Substitutions at the interface of a nanobody with glutaredoxin

The surface of glutaredoxin that this nanobody covers is made largely of loops, with neighbouring helices and a little strand. Small polar side chains and exposed backbone groups lie beside a hydrophobic patch, and residues of both charges line its margins.

Target sequence: MADIMLYTLSTCGHCKRTKALLKECDVEYKSTDVDLLEGEEREETIAEVKKCNPRLSFPTLVIGDTVIVGFKENEIREALGK

Starting nanobody sequence: QVQLVESGGALVQPGGSLRLSCAASGFTFRNYQMRWYRQAPGKEREWVAAISPIDGGTTYEDSVKGRFTISRDDARNTVYLQMNSLKPEDTAVYYCAATEITIIDGEYIFPERDHWGQGTQVTVSS

Backbone model:
């Protein structure tokens, strides 16, 4: 099974839309609100996002080797096979 | 210069209420996500609440849901934390924090920099 990781900001509307779509597709995923993190965890998480999305913009959705930035319903469904 | 100044901290009895304010200057307040954090003696600082500059949406840490309310007044460059049903475990120095949010083509750009206030002491005790 592909790992699904969603990086978000706690007050981001497009991030909420992405979460709603993932729930509709009935997939398991991990998520973290990067803006709420502090210290080493925050720095490590920012570095992870920058590896796949150097702009450091949100939402950033990682499905296996696929990275989708922003709320892009059709791309997300295609990556999930839904 | 960017400044955040918290106020309203006080000694209150358990079950009491208190409203904290955080006055902001030196930046365009309406573009900033505002957050409250707290740090109890001997503990790490923890996030409490956040409010969006975009739609006013709010998010709370589980232990304060239903008791605390974050709000903002963009005309006064001020964020508030209304604290009800206070408990001894709410005793802490409360800090406000600010992060500029930019949206381009549906993407939320995170600048990595936060601004922090100096804190205000809240003590809940008999």
């Amino acid at each position: 099974m592909a790992d699904i990781m969603l990086y978000t900001l706690s007050t981001c509307g497009h991030c909420k839309r992405t979460k709603a779509l993932l729930k509709e597709c009935d997939v398991e995923y991990k998520s973290t609100d990067v803006d709420l993190l502090e210290g080493e965890e925050r720095e490590e998480t920012i570095a992870e996002v920058k590896k796949c999305n150097p702009r450091l913009s949100f939402p950033t959705l990682v499905i296996g080797d696929t990275v989708i930035v922003g709320f892009k319903e059709n791309e997300i469904r295609e990556a999930l096979g839904k | 210069q960017v400044q955040l100044v918290e106020s309203g901290g006080a000694l209150v009895q358990p079950g009491g209420s208190l409203r904290l304010s955080c006055a902001a200057s030196g930046f365009t307040f309406r573009n900033y996500q505002m957050r409250w954090y707290r740090q109890a003696p001997g503990k790490e600082r923890e996030w409490v609440a956040a409010i969006s500059p975009i739609d006013g949406g709010t998010t709370y840490e589980d232990s304060v849901k239903g008791r605390f309310t974050i709000s903002r007044d963009d005309a006064r460059n001020t964020v508030y934390l209304q604290m009800n049903s206070l408990k001894p475990e709410d005793t802490a120095v409360y800090y406000c924090a600010a992060t500029e949010i930019t949206i381009i083509d549906g993407e939320y750009i995170f600048p990595e920099r936060d601004h922090w206030g100096q804190g205000t002491q809240v003590t809940v005790s008999s």

Every structure here is computed, and every statement about binding is a prediction drawn from a modelled interface, not a measurement. Numbering runs sequentially along each chain and follows no antibody scheme. Each step makes substitutions in the best nanobody so far, called the reference, which is initially the starting design.

In simulations of the complex, the E112A variant is predicted to bind about as favorably as the reference, which is retained. Glu112 in CDR3 lies against target Ile46 and Leu56 and forms a salt bridge with Lys50, whereas alanine only grazes target Arg42 and Ile46. Nanobody Tyr108 and Phe110 also lose some packing. The salt bridge seems to contribute little overall, as is common for exposed ion pairs.

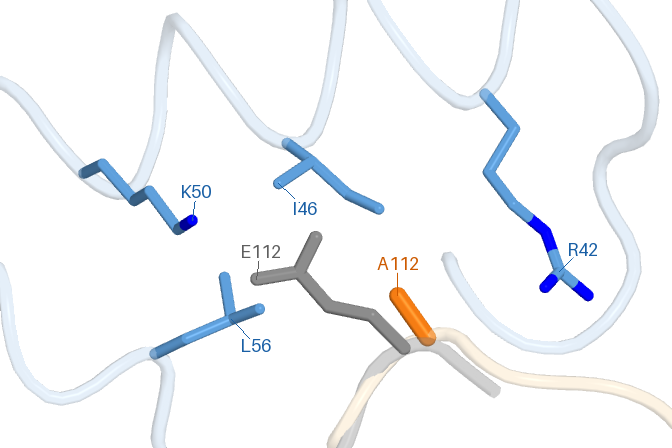
E112A, with the old side chain in gray, the new one in orange, and target Arg42, Ile46, Lys50 and Leu56 in blue. In every panel, a dashed line is a polar contact in that particular model; the text follows the consensus of the predictions, so the two can differ.

Relative to the reference, the variant with I51M and S52N is expected to bind worse. In CDR2, Ser52 rests on target Thr11 and hydrogen bonds to its backbone, while Ile51 only brushes it. The variant has no reliable pose. Asparagine may be too large here, but its effect cannot be separated from that of methionine.

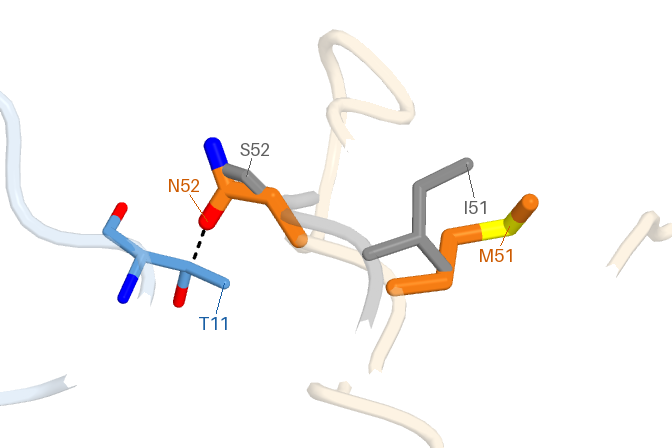
I51M and S52N beside target Thr11.

Upon Q33L, the complex is predicted to form less readily. Gln33 in CDR1 hydrogen bonds to target Ser10, Thr11 and Asp35. The placement of leucine is uncertain, but its side chain can make none of these bonds, which plausibly accounts for the loss.

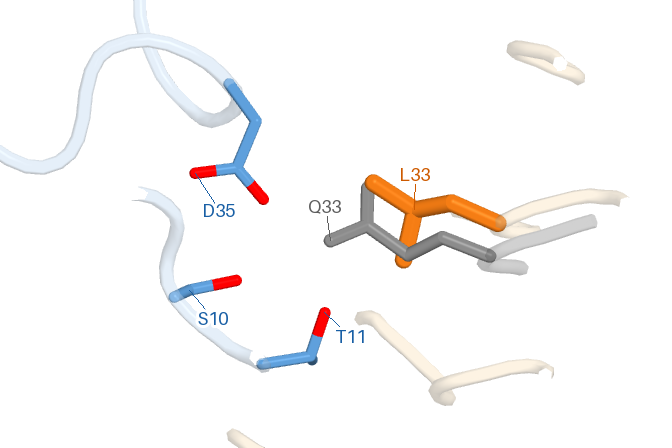
Q33L with target Ser10, Thr11 and Asp35.

The expected consequence of E107I with Y108I is weakened binding. In CDR3, Glu107 pairs with target Arg55 and hydrogen bonds to Ser57. Its neighbour Tyr108 lies against target Cys12, His14 and Phe58 and bonds to the backbones of Gly13 and Phe58. Neither isoleucine is placed with confidence, and the missing charge, the missing ring or both could be responsible.

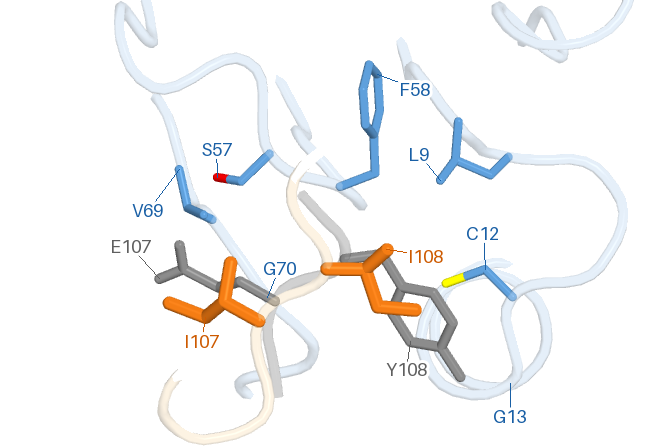
E107I and Y108I near target Cys12, Ser57, Phe58 and Val69.

In the modelled complex, the Q33Y variant binds far less favorably than the reference. No dependable pose emerges. Although tyrosine can hydrogen bond, its rigid ring is probably too bulky for the space that glutamine occupies between target Thr11 and Asp35.

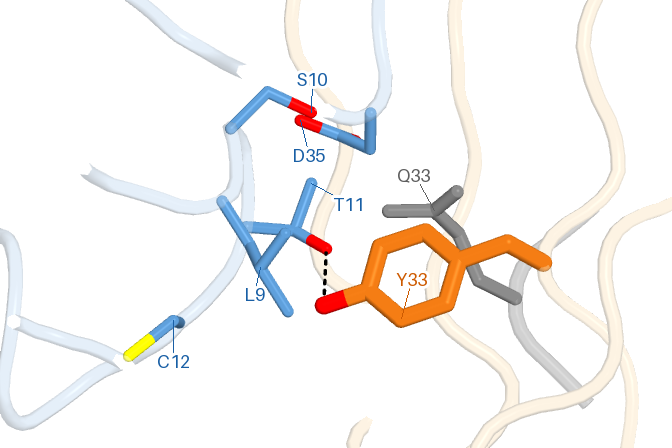
Q33Y among target Ser10, Thr11, Cys12 and Asp35.

Compared with the reference, the Y108N variant is predicted to bind worse. This step isolates the nanobody's tyrosine. The new contacts are unresolved, but a small amide appears unable to replace the broad aromatic surface that meets target Cys12, His14 and Phe58.

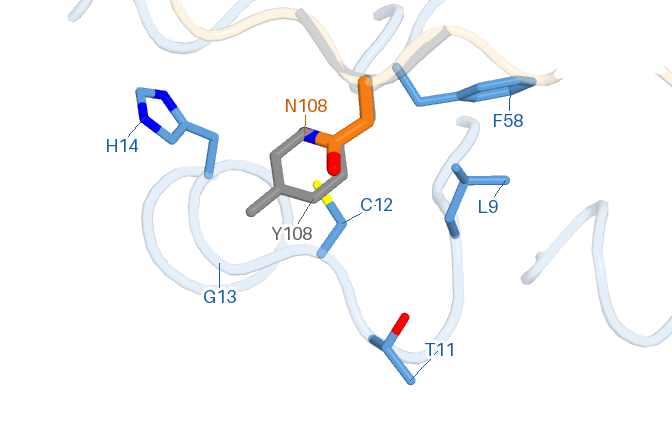
Y108N with target Cys12, Gly13, His14 and Phe58.

With E107T and Y108A together, the complex is expected to form less readily. Threonine has no charge to offer target Arg55, and alanine leaves only a methyl group in place of the ring beside target His14. The geometry is uncertain, and either loss could contribute.

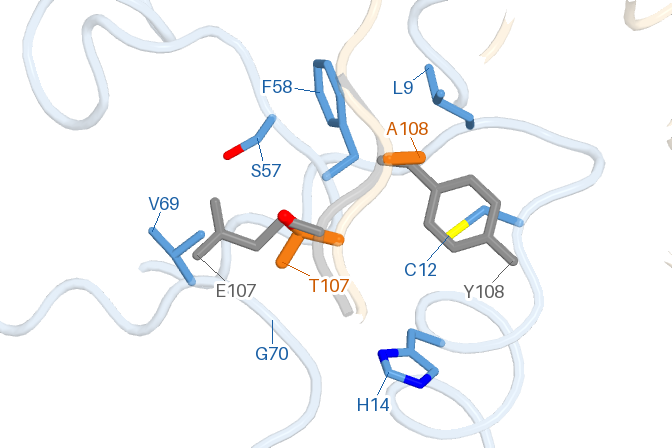
E107T and Y108A near target His14, Ser57, Phe58 and Val69.

The predicted result of Q33N with I109N is weaker binding. Asparagine keeps the amide of nanobody Gln33 but may fall short of target Thr11 and Asp35. The variant also gives up the isoleucine that leans on target Arg55 and yields no trustworthy pose, so shorter reach is only one possible cause.

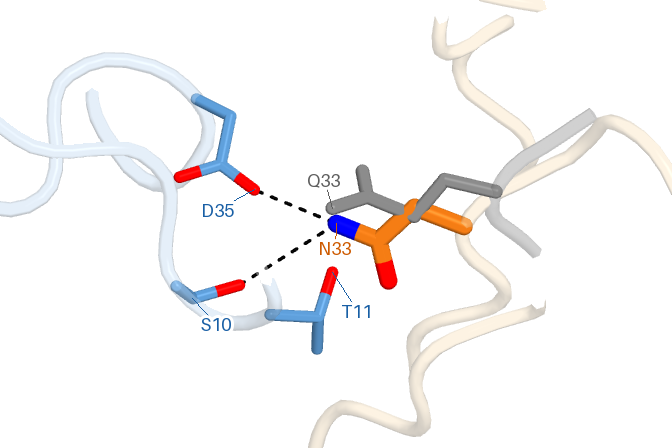
Q33N beside target Ser10, Thr11 and Asp35.

As modelled, the variant combining Q33L and Y108V binds far less favorably than the reference. It lacks both the amide that bonds to target Asp35 and the ring that covers target Cys12, and it cannot be placed reliably. The decline exceeds that of Q33L alone, suggesting that the two losses accumulate.

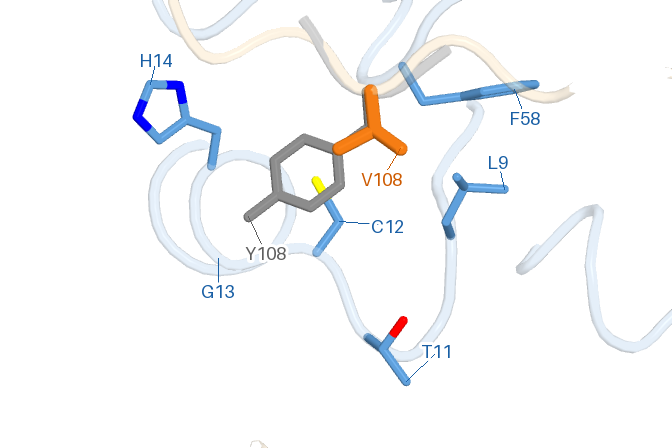
Y108V with target Cys12, His14 and Phe58.

Relative to the reference, the variant with Y108L and E112D is expected to bind worse. The new contacts are uncertain. Since alanine is tolerated at nanobody position 112, the likelier cause is that leucine poorly reproduces tyrosine's fit against target Cys12 and His14, although aspartate may carry its own cost.

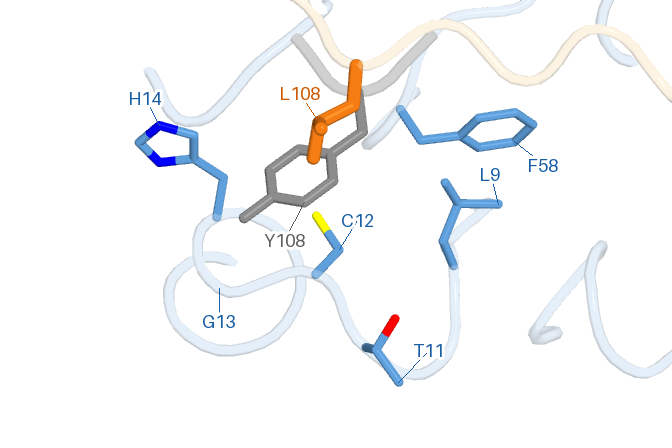
Y108L near target Cys12, Gly13, His14 and Phe58.

Upon S52Y and G57R, the complex is predicted to form far less readily. Two small CDR2 residues beside target Thr11 become large ones, and no convincing pose results. Crowding at position 52 would also fit the S52N variant, but neither step changes that position alone. The starting design remains the reference.

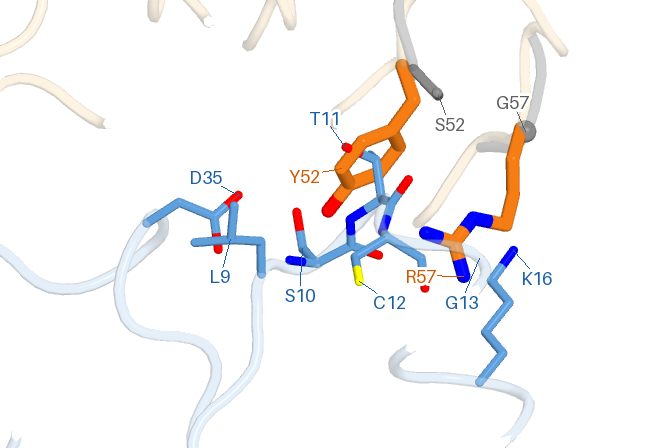
S52Y and G57R laid onto the earlier design's pose, with target Ser10, Thr11, Lys16 and Asp35.

The computed consequence of T99N with G106D is strengthened binding, and this variant becomes the reference. In CDR3, Gly106 only skims target His14, Phe58, Pro59 and Gly70, whereas aspartate settles against His14. The adjacent nanobody Asp105 gains a salt bridge with target Arg55. Position 99 makes no lasting target contact before or after, so the contacts point to Asp106, though an indirect effect of Asn99 remains possible.

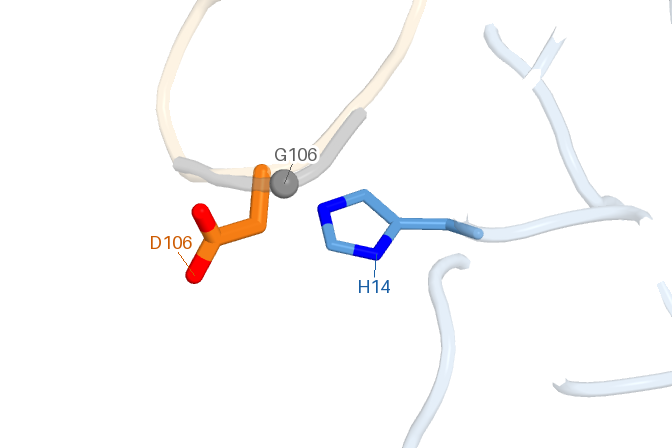
G106D beside target His14.

In simulations, the D55T variant is predicted to bind less favorably than this new reference. Neither residue at this CDR2 position holds a steady contact with the target. Elsewhere, nanobody Gln33 loses its hydrogen bond to target Ser10, and nanobody Asp105 its salt bridge to target Arg55. The effect may be indirect, as local contacts do not explain it.

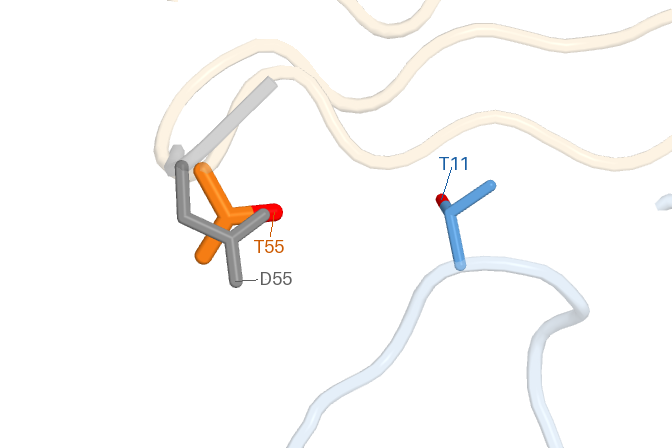
D55T with target Thr11.

Set against the reference, the F110L variant is predicted to bind worse. Phe110 in CDR3 sits among target Leu9, Val34, Asp35, Arg42, Ile46, Leu56 and Phe58. Leucine keeps part of this packing but loses Leu9, Val34 and Arg42, along with the main-chain hydrogen bond to Leu56. Hydrophobicity alone seems insufficient, and the larger ring probably fills the site more completely.

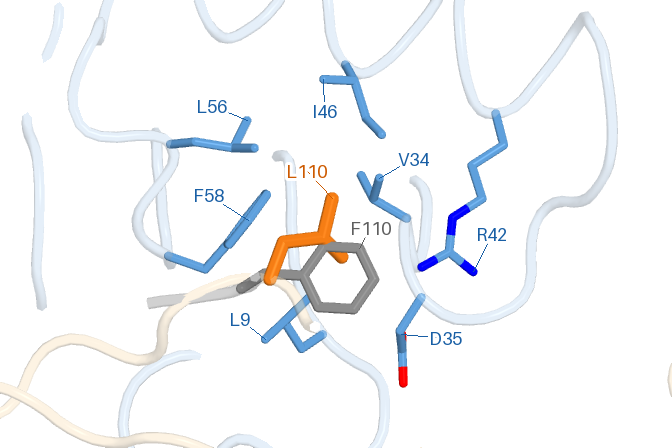
F110L among target Leu9, Val34, Arg42, Ile46, Leu56 and Phe58.

With G57Y and E112P, the complex is expected to form more readily, and both substitutions are carried forward. Nanobody Tyr57 lies against target Thr11 and Lys16, where glycine scarcely reaches Thr11. Pro112 rests on target Ile46 and Leu56, whereas the glutamate in this reference only grazes Leu56. Nanobody Asp106 also gains contact with target Gly70, a hydrogen bond to the backbone of Phe71 and a salt bridge with Lys72. These gains apparently outweigh lost contacts to target Ser10, Arg55 and Phe58, but neither substitution can be credited alone.

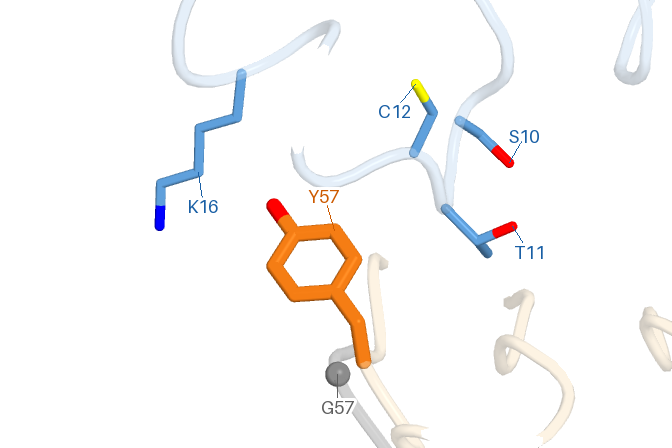
G57Y near target Ser10, Thr11, Cys12 and Lys16.

The predicted effect of P111N is stronger binding, and the variant becomes the reference. Neither proline nor asparagine engages the target steadily, and nanobody Tyr37 and Tyr57 lose their packing on target Glu38 and Lys16, respectively. The contacts therefore do not explain the gain. Removing one of two consecutive prolines may let CDR3 adopt a more suitable shape.

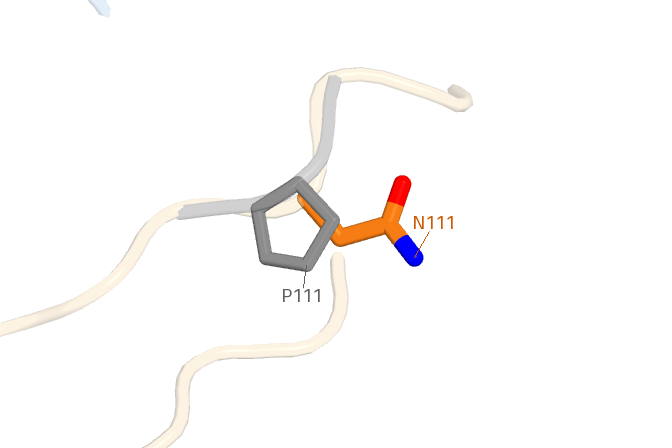
P111N, with no target residue close enough to be drawn.

In the modelled complex, the T59S variant binds about as favorably as the reference, which stays unchanged. Both CDR2 residues lie against target Ser10. Serine adds a hydrogen bond to its backbone, and nanobody Tyr57 regains target Lys16, without evident net benefit. Threonine's methyl group appears dispensable.

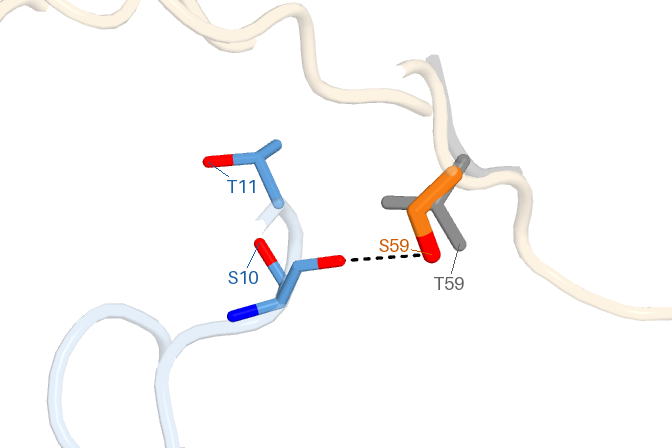
T59S beside target Ser10 and Thr11.

The highest-ranked design in the series carries T99N, G106D, G57Y, E112P and P111N. It is predicted to bind far better than the starting design, and its interface is modelled with confidence.

Final nanobody sequence: QVQLVESGGALVQPGGSLRLSCAASGFTFRNYQMRWYRQAPGKEREWVAAISPIDGYTTYEDSVKGRFTISRDDARNTVYLQMNSLKPEDTAVYYCAANEITIIDDEYIFNPRDHWGQGTQVTVSS

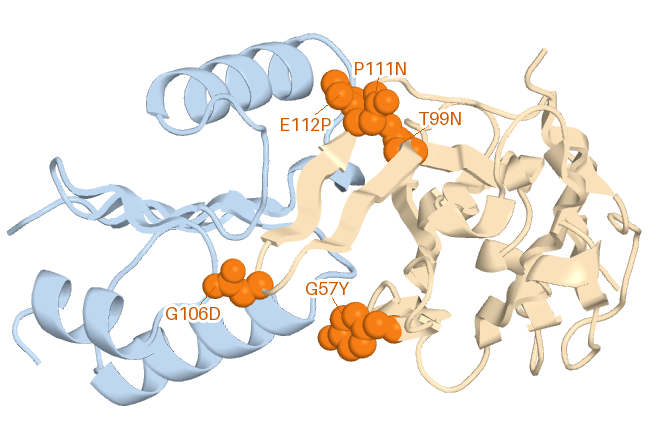
The whole final complex, with the target in pale blue, the nanobody in pale orange and the side chains that differ from the start as orange spheres.

The predictions favor a binder that presents two aromatic side chains from CDR3: Tyr108 against target Cys12 and His14, and Phe110 against target Leu9 and Phe58. Both also pair their main chain with the target's. At nanobody position 33 they favor glutamine, whose amide reaches target Thr11 and Asp35. In the best model, nanobody Asp106, Glu107 and Asp114 complement target Lys72, Arg55 and Arg42, respectively, and framework Arg45 meets target Glu38, although no step tests these pairs individually.

The preferred nanobody also has Tyr57 on target Thr11 and Pro112 on target Ile46 and Leu56, supported only as a pair, together with Asn111 and the original Asp55. Serine and threonine serve about equally at position 59. The predictions disfavor smaller, nonaromatic residues at nanobody positions 108 and 110, leucine or tyrosine at 33 and, less certainly, a larger side chain in place of Ser52.